User: What chemical problem does this site pose for a nanobody?

Model: The target, a CBS domain-containing protein from a Nitrososphaerota archaeon, mixes hydrophobic strand residues with a lysine-rich helix and acidic loops. A binder has to cover the greasy parts while accommodating both kinds of charge. All structures and binding effects here are computed predictions, not experimental findings.

User: These are the sequences, numbered sequentially without an antibody scheme.

Target: MSPEELVRDVMEENVQIIDLNANVKKGAAVMAKKGIGSLVVVQEGRAVGIVTERDLVSKIIADGLDPAKVLVRDIMSTPLITIQPDAKIAEAARLMNEYKIRRVVVTAADGSLAGIVTASDLARALAERKDYSDMTLNAIARASPEKGPYQ

Starting nanobody: QVQLVESGGGLVQTGGSLRLSCAASGRTFILLAMGWFRQAPGKEREFVSSIDLIDDDTFYANSVKGRFTISRDNAKNTVYLQMNSLKAEDTAVYYCAAGLRYFEGRRNADEYDYWGQGTQVTVSS

What does glutamate in place of the nanobody's Asp52 do?

Model: Asp52, in CDR2, forms a salt bridge with the target's Lys26. The mutation is expected to hurt badly, and no reliable binding pose emerges. Since the charge is unchanged, the extra methylene probably misplaces the carboxylate.

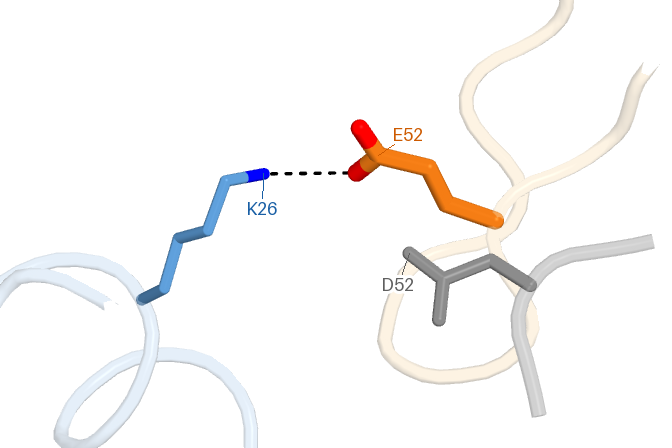
Glutamate in place of Asp52 near Lys26, with the old side chain gray, the new one orange and target residues blue. Dashes in these pictures mark polar contacts in a single prediction; the text follows the consensus of the predictions, so the two can differ.

User: What about phenylalanine in place of both Leu32 and Tyr102, with glutamate in place of Asp57?

Model: Leu32 in CDR1 rests on the target's Ile17 and Asp19, Tyr102 in CDR3 meets its Asp19 and Lys26, and Asp57 pairs with its Lys33. This variant is expected to hurt greatly. With no dependable pose, the three effects cannot be separated.

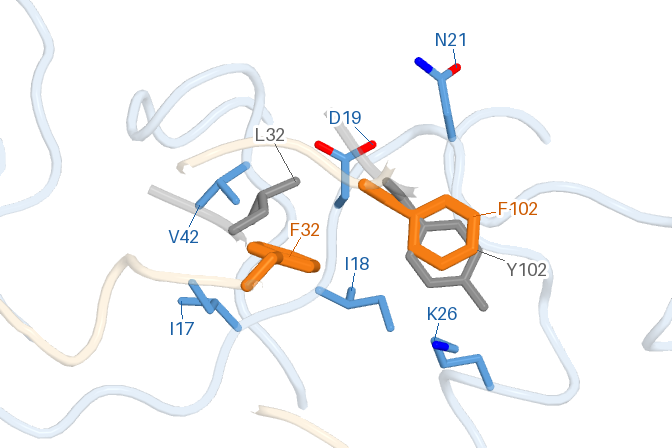
Phenylalanines in place of Leu32 and Tyr102, with target Ile17, Asp19 and Lys26.

User: And phenylalanine in place of Leu32, with serine in place of Phe29?

Model: Alongside Leu32's contacts, Phe29 lies against the target's Gly45 and Arg46. The pair is expected to hurt severely, leaving the pose uncertain. Both variants with Phe32 fare poorly, which suggests crowding, though neither isolates it.

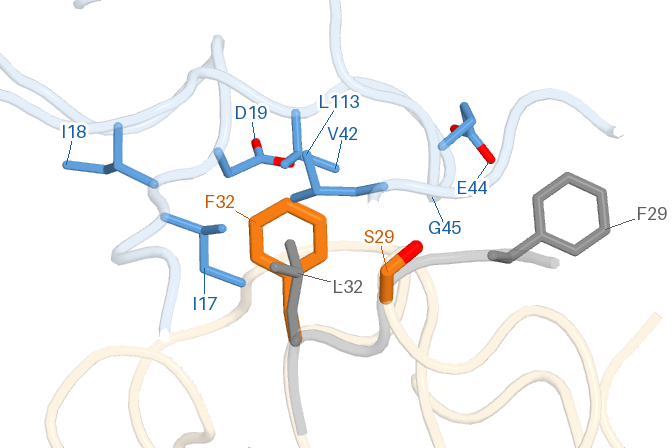
Phenylalanine in place of Leu32 and serine in place of Phe29, laid onto the earlier pose near target Ile17, Asp19 and Gly45.

User: How about histidine in place of Thr28 and phenylalanine in place of Ile30?

Model: In CDR1, Thr28 touches the target's Asp110. Ile30 nestles among its Ile17, Val42, Gly45, Arg46 and Leu113, with a backbone-to-backbone hydrogen bond to Gly45. These mutations are expected to hurt. No pose is convincing; a ring may fit position 30 poorly, but the histidine could also be responsible.

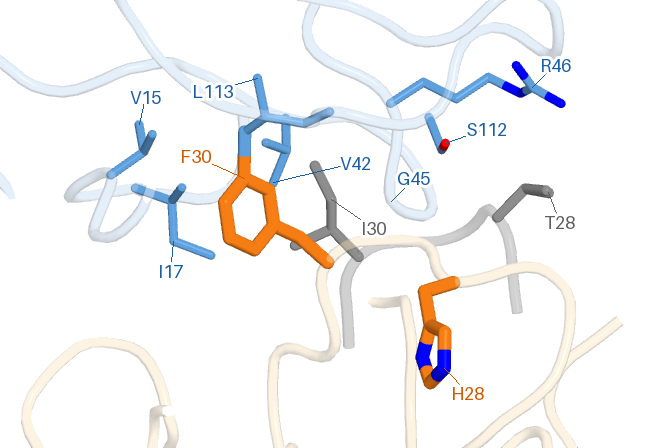
Histidine in place of Thr28 and phenylalanine in place of Ile30, with target Ile17, Val42 and Gly45.

User: What happens with lysine in place of Thr28 and glutamine in place of Ile54?

Model: Thr28 touches Asp110, while Ile54 in CDR2 leans on the target's Ile18 and Lys26. Together they are expected to help, and this becomes the running best. Lys28 only grazes the target's Arg46 and Ser112. Gln54 contacts its Ile17 and Ile18 and hydrogen-bonds to the Asp19 backbone. An amide satisfying that backbone is a plausible reason, though the credit remains shared.

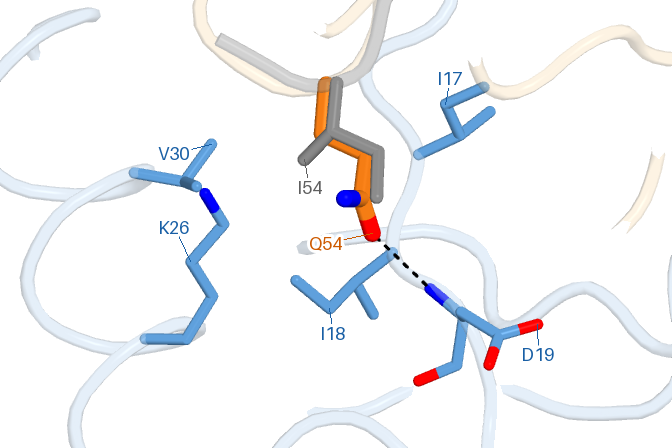
Glutamine in place of Ile54, with target Ile17, Ile18 and Asp19.

User: From there, what about tryptophan in place of Lys28, tyrosine in place of Asp56 and lysine in place of Leu100?

Model: Lys28 makes little contact, Asp56 pairs with the target's Lys34, and Leu100 in CDR3 rests on its Glu44. The combination is expected to hurt heavily and yields no trustworthy pose. Removing the charge partner of Lys34 is one possible cause.

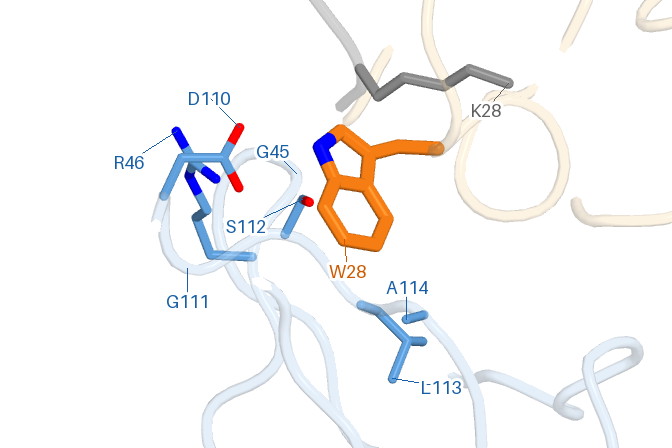
Tryptophan in place of Lys28, laid onto the earlier pose near target Arg46, Asp110 and Ser112.

User: And tyrosine in place of Phe29, asparagine in place of Asp55 and methionine in place of Asp57?

Model: Phe29 covers the target's Gly45 and Arg46. Asp55 has a salt bridge to its Lys26 and a backbone hydrogen bond to Lys33, which Asp57 now just brushes. This set is expected to hurt. Tyr29 keeps only Gly45, Met57 makes no lasting contact, and Asn55 retains the hydrogen bond without the salt bridge. The lost charge may matter, even though Gln54 gains contact with Lys26.

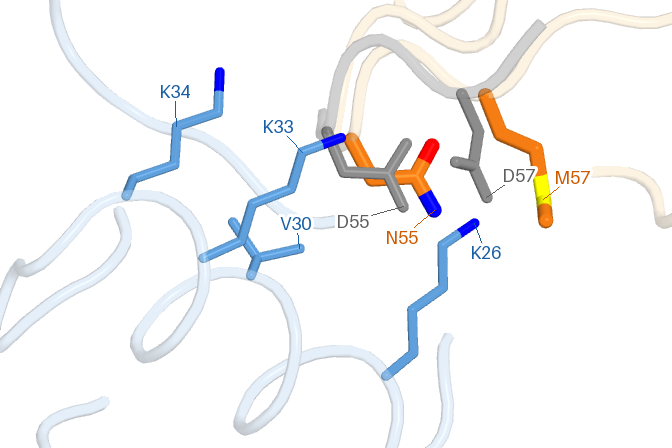
Asparagine in place of Asp55 and methionine in place of Asp57, with target Lys26 and Lys33.

User: What of lysine in place of Phe29, leucine in place of Gln54 and phenylalanine in place of Tyr102?

Model: Phe29 and Gln54 hold the contacts just described, and Tyr102 touches the target's Asp19, Ala22 and Lys26. The variant is expected to hurt a great deal, with no settled pose. Leucine cannot supply the amide's hydrogen bond, but any of the three could contribute.

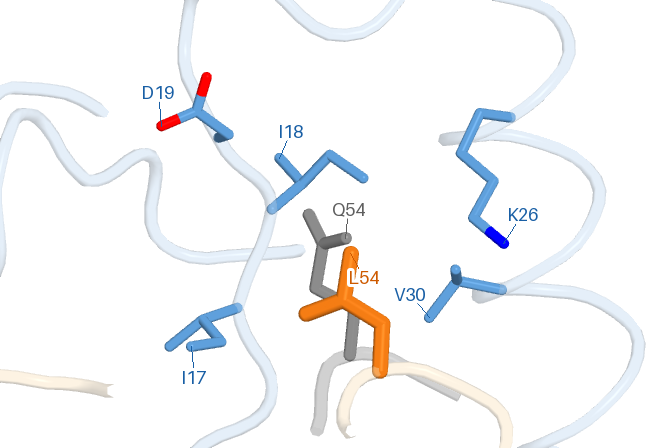
Leucine in place of Gln54, with target Ile18, Asp19 and Lys26.

User: How does it go with threonine in place of Ile30, tyrosine in place of Leu31 and isoleucine in place of Leu32?

Model: Ile30 sits in the patch around the target's Ile17 and Val42, Leu31 skims Ile17, and Leu32 touches Ile17 and Asp19. The trio is expected to help and joins the running best. Thr30 keeps Ile17, Val42 and the Gly45 hydrogen bond but releases Arg46 and Leu113. Tyr31 stays peripheral, and Ile32 keeps only Asp19. Nanobody Gln54 gains the target's Lys26, while nanobody Arg106 comes near that like charge. These contacts do not readily explain the gain.

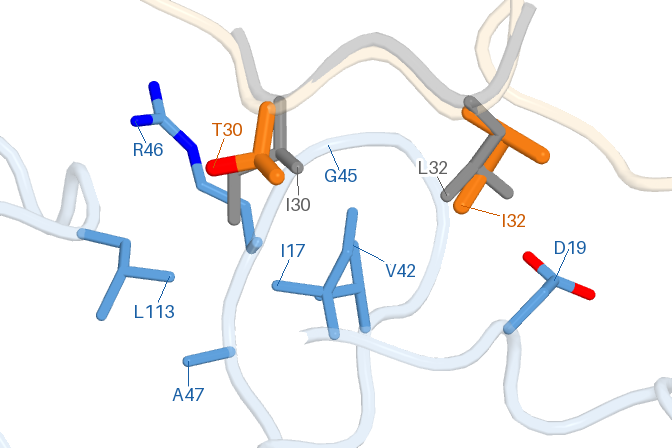
Threonine in place of Ile30 and isoleucine in place of Leu32, with target Ile17, Asp19, Val42 and Gly45.

User: What about isoleucine in place of Leu100?

Model: Leu100 lies against the target's Glu44. The mutation is expected to help, so it is carried forward. Ile100 touches Gly45 as well, nanobody Tyr102 picks up the target's Asn21, and Arg106 no longer sits near Lys26. Branching closer to the backbone may seat CDR3 more snugly.

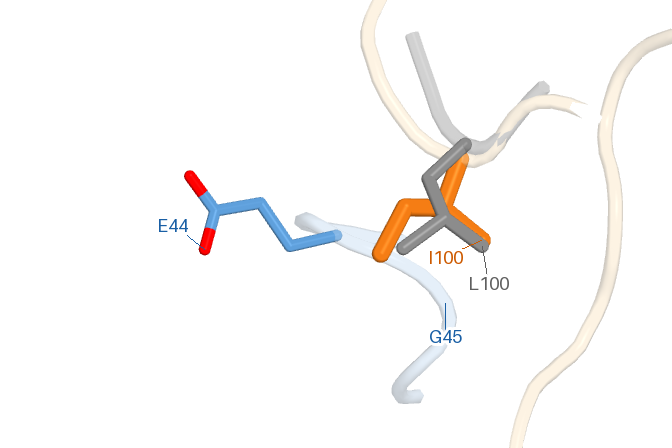
Isoleucine in place of Leu100, with target Glu44 and Gly45.

User: And aspartate in place of Thr30?

Model: Thr30 contacts the target's Ile17, Val42 and Gly45, with the backbone bond to Gly45. Aspartate is expected to hurt sharply. It only brushes Gly45, the bond disappears, and nanobody Phe29, Gln54 and Ile100 each lose a contact. New polar links from nanobody Arg27 and Lys28 do not compensate. Burying a carboxylate on this greasy patch is probably too costly.

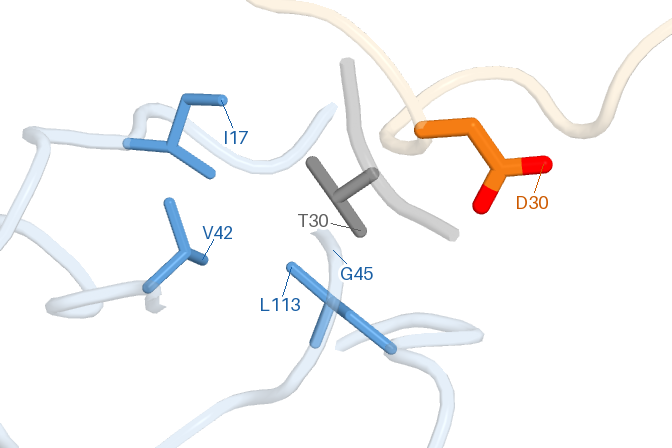
Aspartate in place of Thr30, with target Ile17, Val42 and Gly45.

User: What does tyrosine in place of Thr30 do?

Model: Starting from the same threonine contacts, it is expected to hurt. Tyr30 preserves the backbone bond and touches the target's Val15, Ile17 and Leu113, but no longer nestles against Val42 and Gly45. The ring seems too large to sit where threonine does.

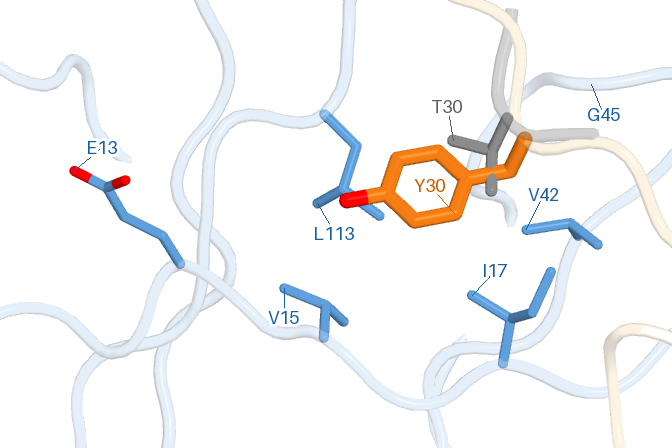
Tyrosine in place of Thr30, with target Val15, Ile17 and Leu113.

User: How about arginine in place of Gln54?

Model: Gln54 touches the target's Ile18 and Lys26 and bonds to its Asp19 backbone. Here the mutation is expected to hurt badly, and no credible pose remains. A long cation beside Lys26 likely brings both repulsion and crowding.

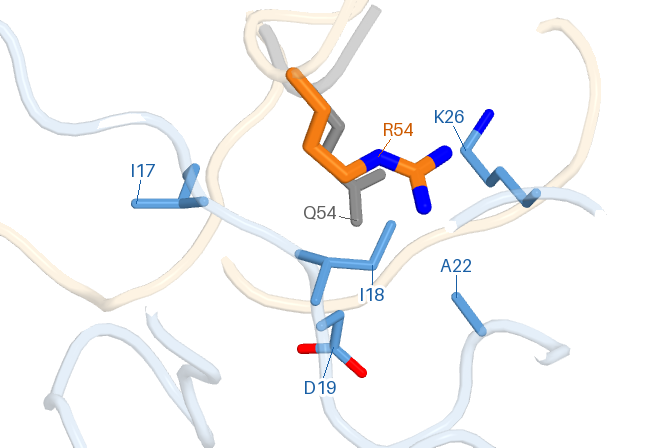
Arginine in place of Gln54, laid onto the earlier pose near target Ile18, Asp19 and Lys26.

User: And valine in place of Arg27, proline in place of Asp55 and tryptophan in place of Asp56?

Model: Arg27 makes a backbone hydrogen bond with the target's Ser112, while the aspartates engage its Lys26, Lys33 and Lys34. These mutations are expected to hurt severely, leaving the pose unresolved. Two salt bridges become impossible, and proline may also distort CDR2.

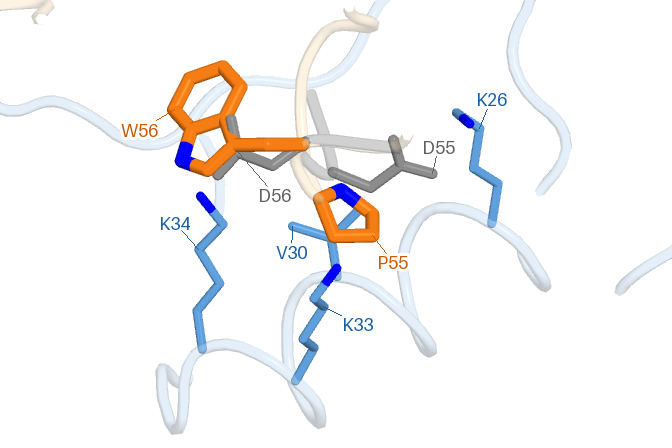
Proline in place of Asp55 and tryptophan in place of Asp56, laid onto the earlier pose near target Lys26, Lys33 and Lys34.

User: What about methionine in place of Asp55 and tryptophan in place of Tyr102?

Model: Asp55 engages the target's Lys26 and Lys33, and Tyr102 covers its Asp19, Asn21 and Ala22. The pair is expected to hurt greatly. The pose shifts, with Met55 against the target's Ala29, Val30 and Lys33, and Trp102 missing Asn21. Gln54 changes partners, and nanobody Thr30 loses Val42 and its Gly45 bond. Either the lost salt bridge or the larger ring could drive the displacement.

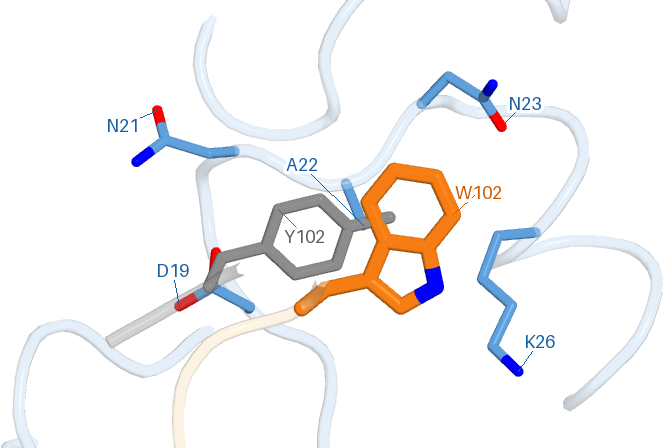
Tryptophan in place of Tyr102, with target Asp19, Asn21 and Ala22.

User: And glycine in place of Thr30?

Model: Thr30 rests on the target's Ile17, Val42 and Gly45. Removing its side chain is expected to hurt badly. Gly30 scarcely reaches those residues and loses the backbone bond, although nanobody Asn74 gains one with the target's Asn14. The patch is probably left uncovered and the loop looser.

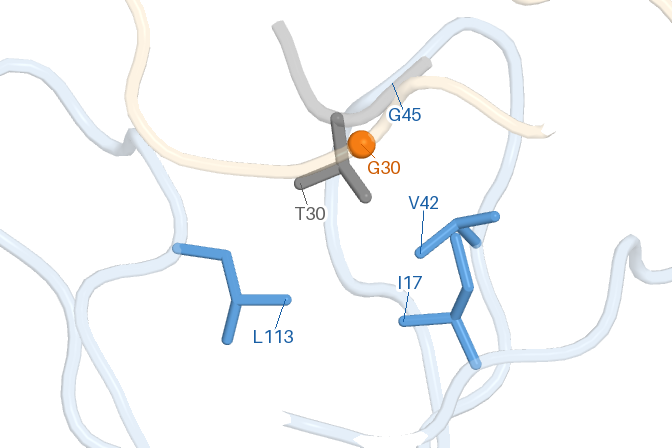
Glycine in place of Thr30, with target Ile17, Val42 and Gly45.

User: Which design is best overall?

Model: The one carrying Lys28, Thr30, Tyr31, Ile32, Gln54 and Ile100. It is predicted to bind far better than the start, with a confidently modelled interface.

Final nanobody: QVQLVESGGGLVQTGGSLRLSCAASGRKFTYIAMGWFRQAPGKEREFVSSIDLQDDDTFYANSVKGRFTISRDNAKNTVYLQMNSLKAEDTAVYYCAAGIRYFEGRRNADEYDYWGQGTQVTVSS

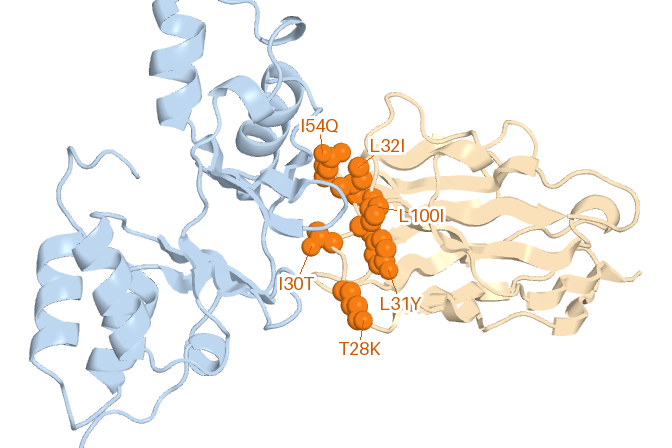
The final complex, with the target pale blue, the nanobody pale orange and mutated side chains as orange spheres.

User: So what does this target want from a binder?

Model: The predictions favor a compact, branched, uncharged residue at nanobody position 30, covering the target's Ile17 and Val42 while the backbone bonds to Gly45. They favor isoleucine at 100, against the target's Glu44 and Gly45, and aspartate at 52, facing its Lys26. With less certainty, since these change only alongside other mutations, they support aspartates at 55 and 56 for the helix lysines, Phe29, Ile32 and Tyr102 for packing, and the introduction of glutamine at 54 to reach the Asp19 backbone. They argue against aspartate, glycine or a ring at 30, glutamate at 52, arginine at 54 and, more tentatively, phenylalanine at 32.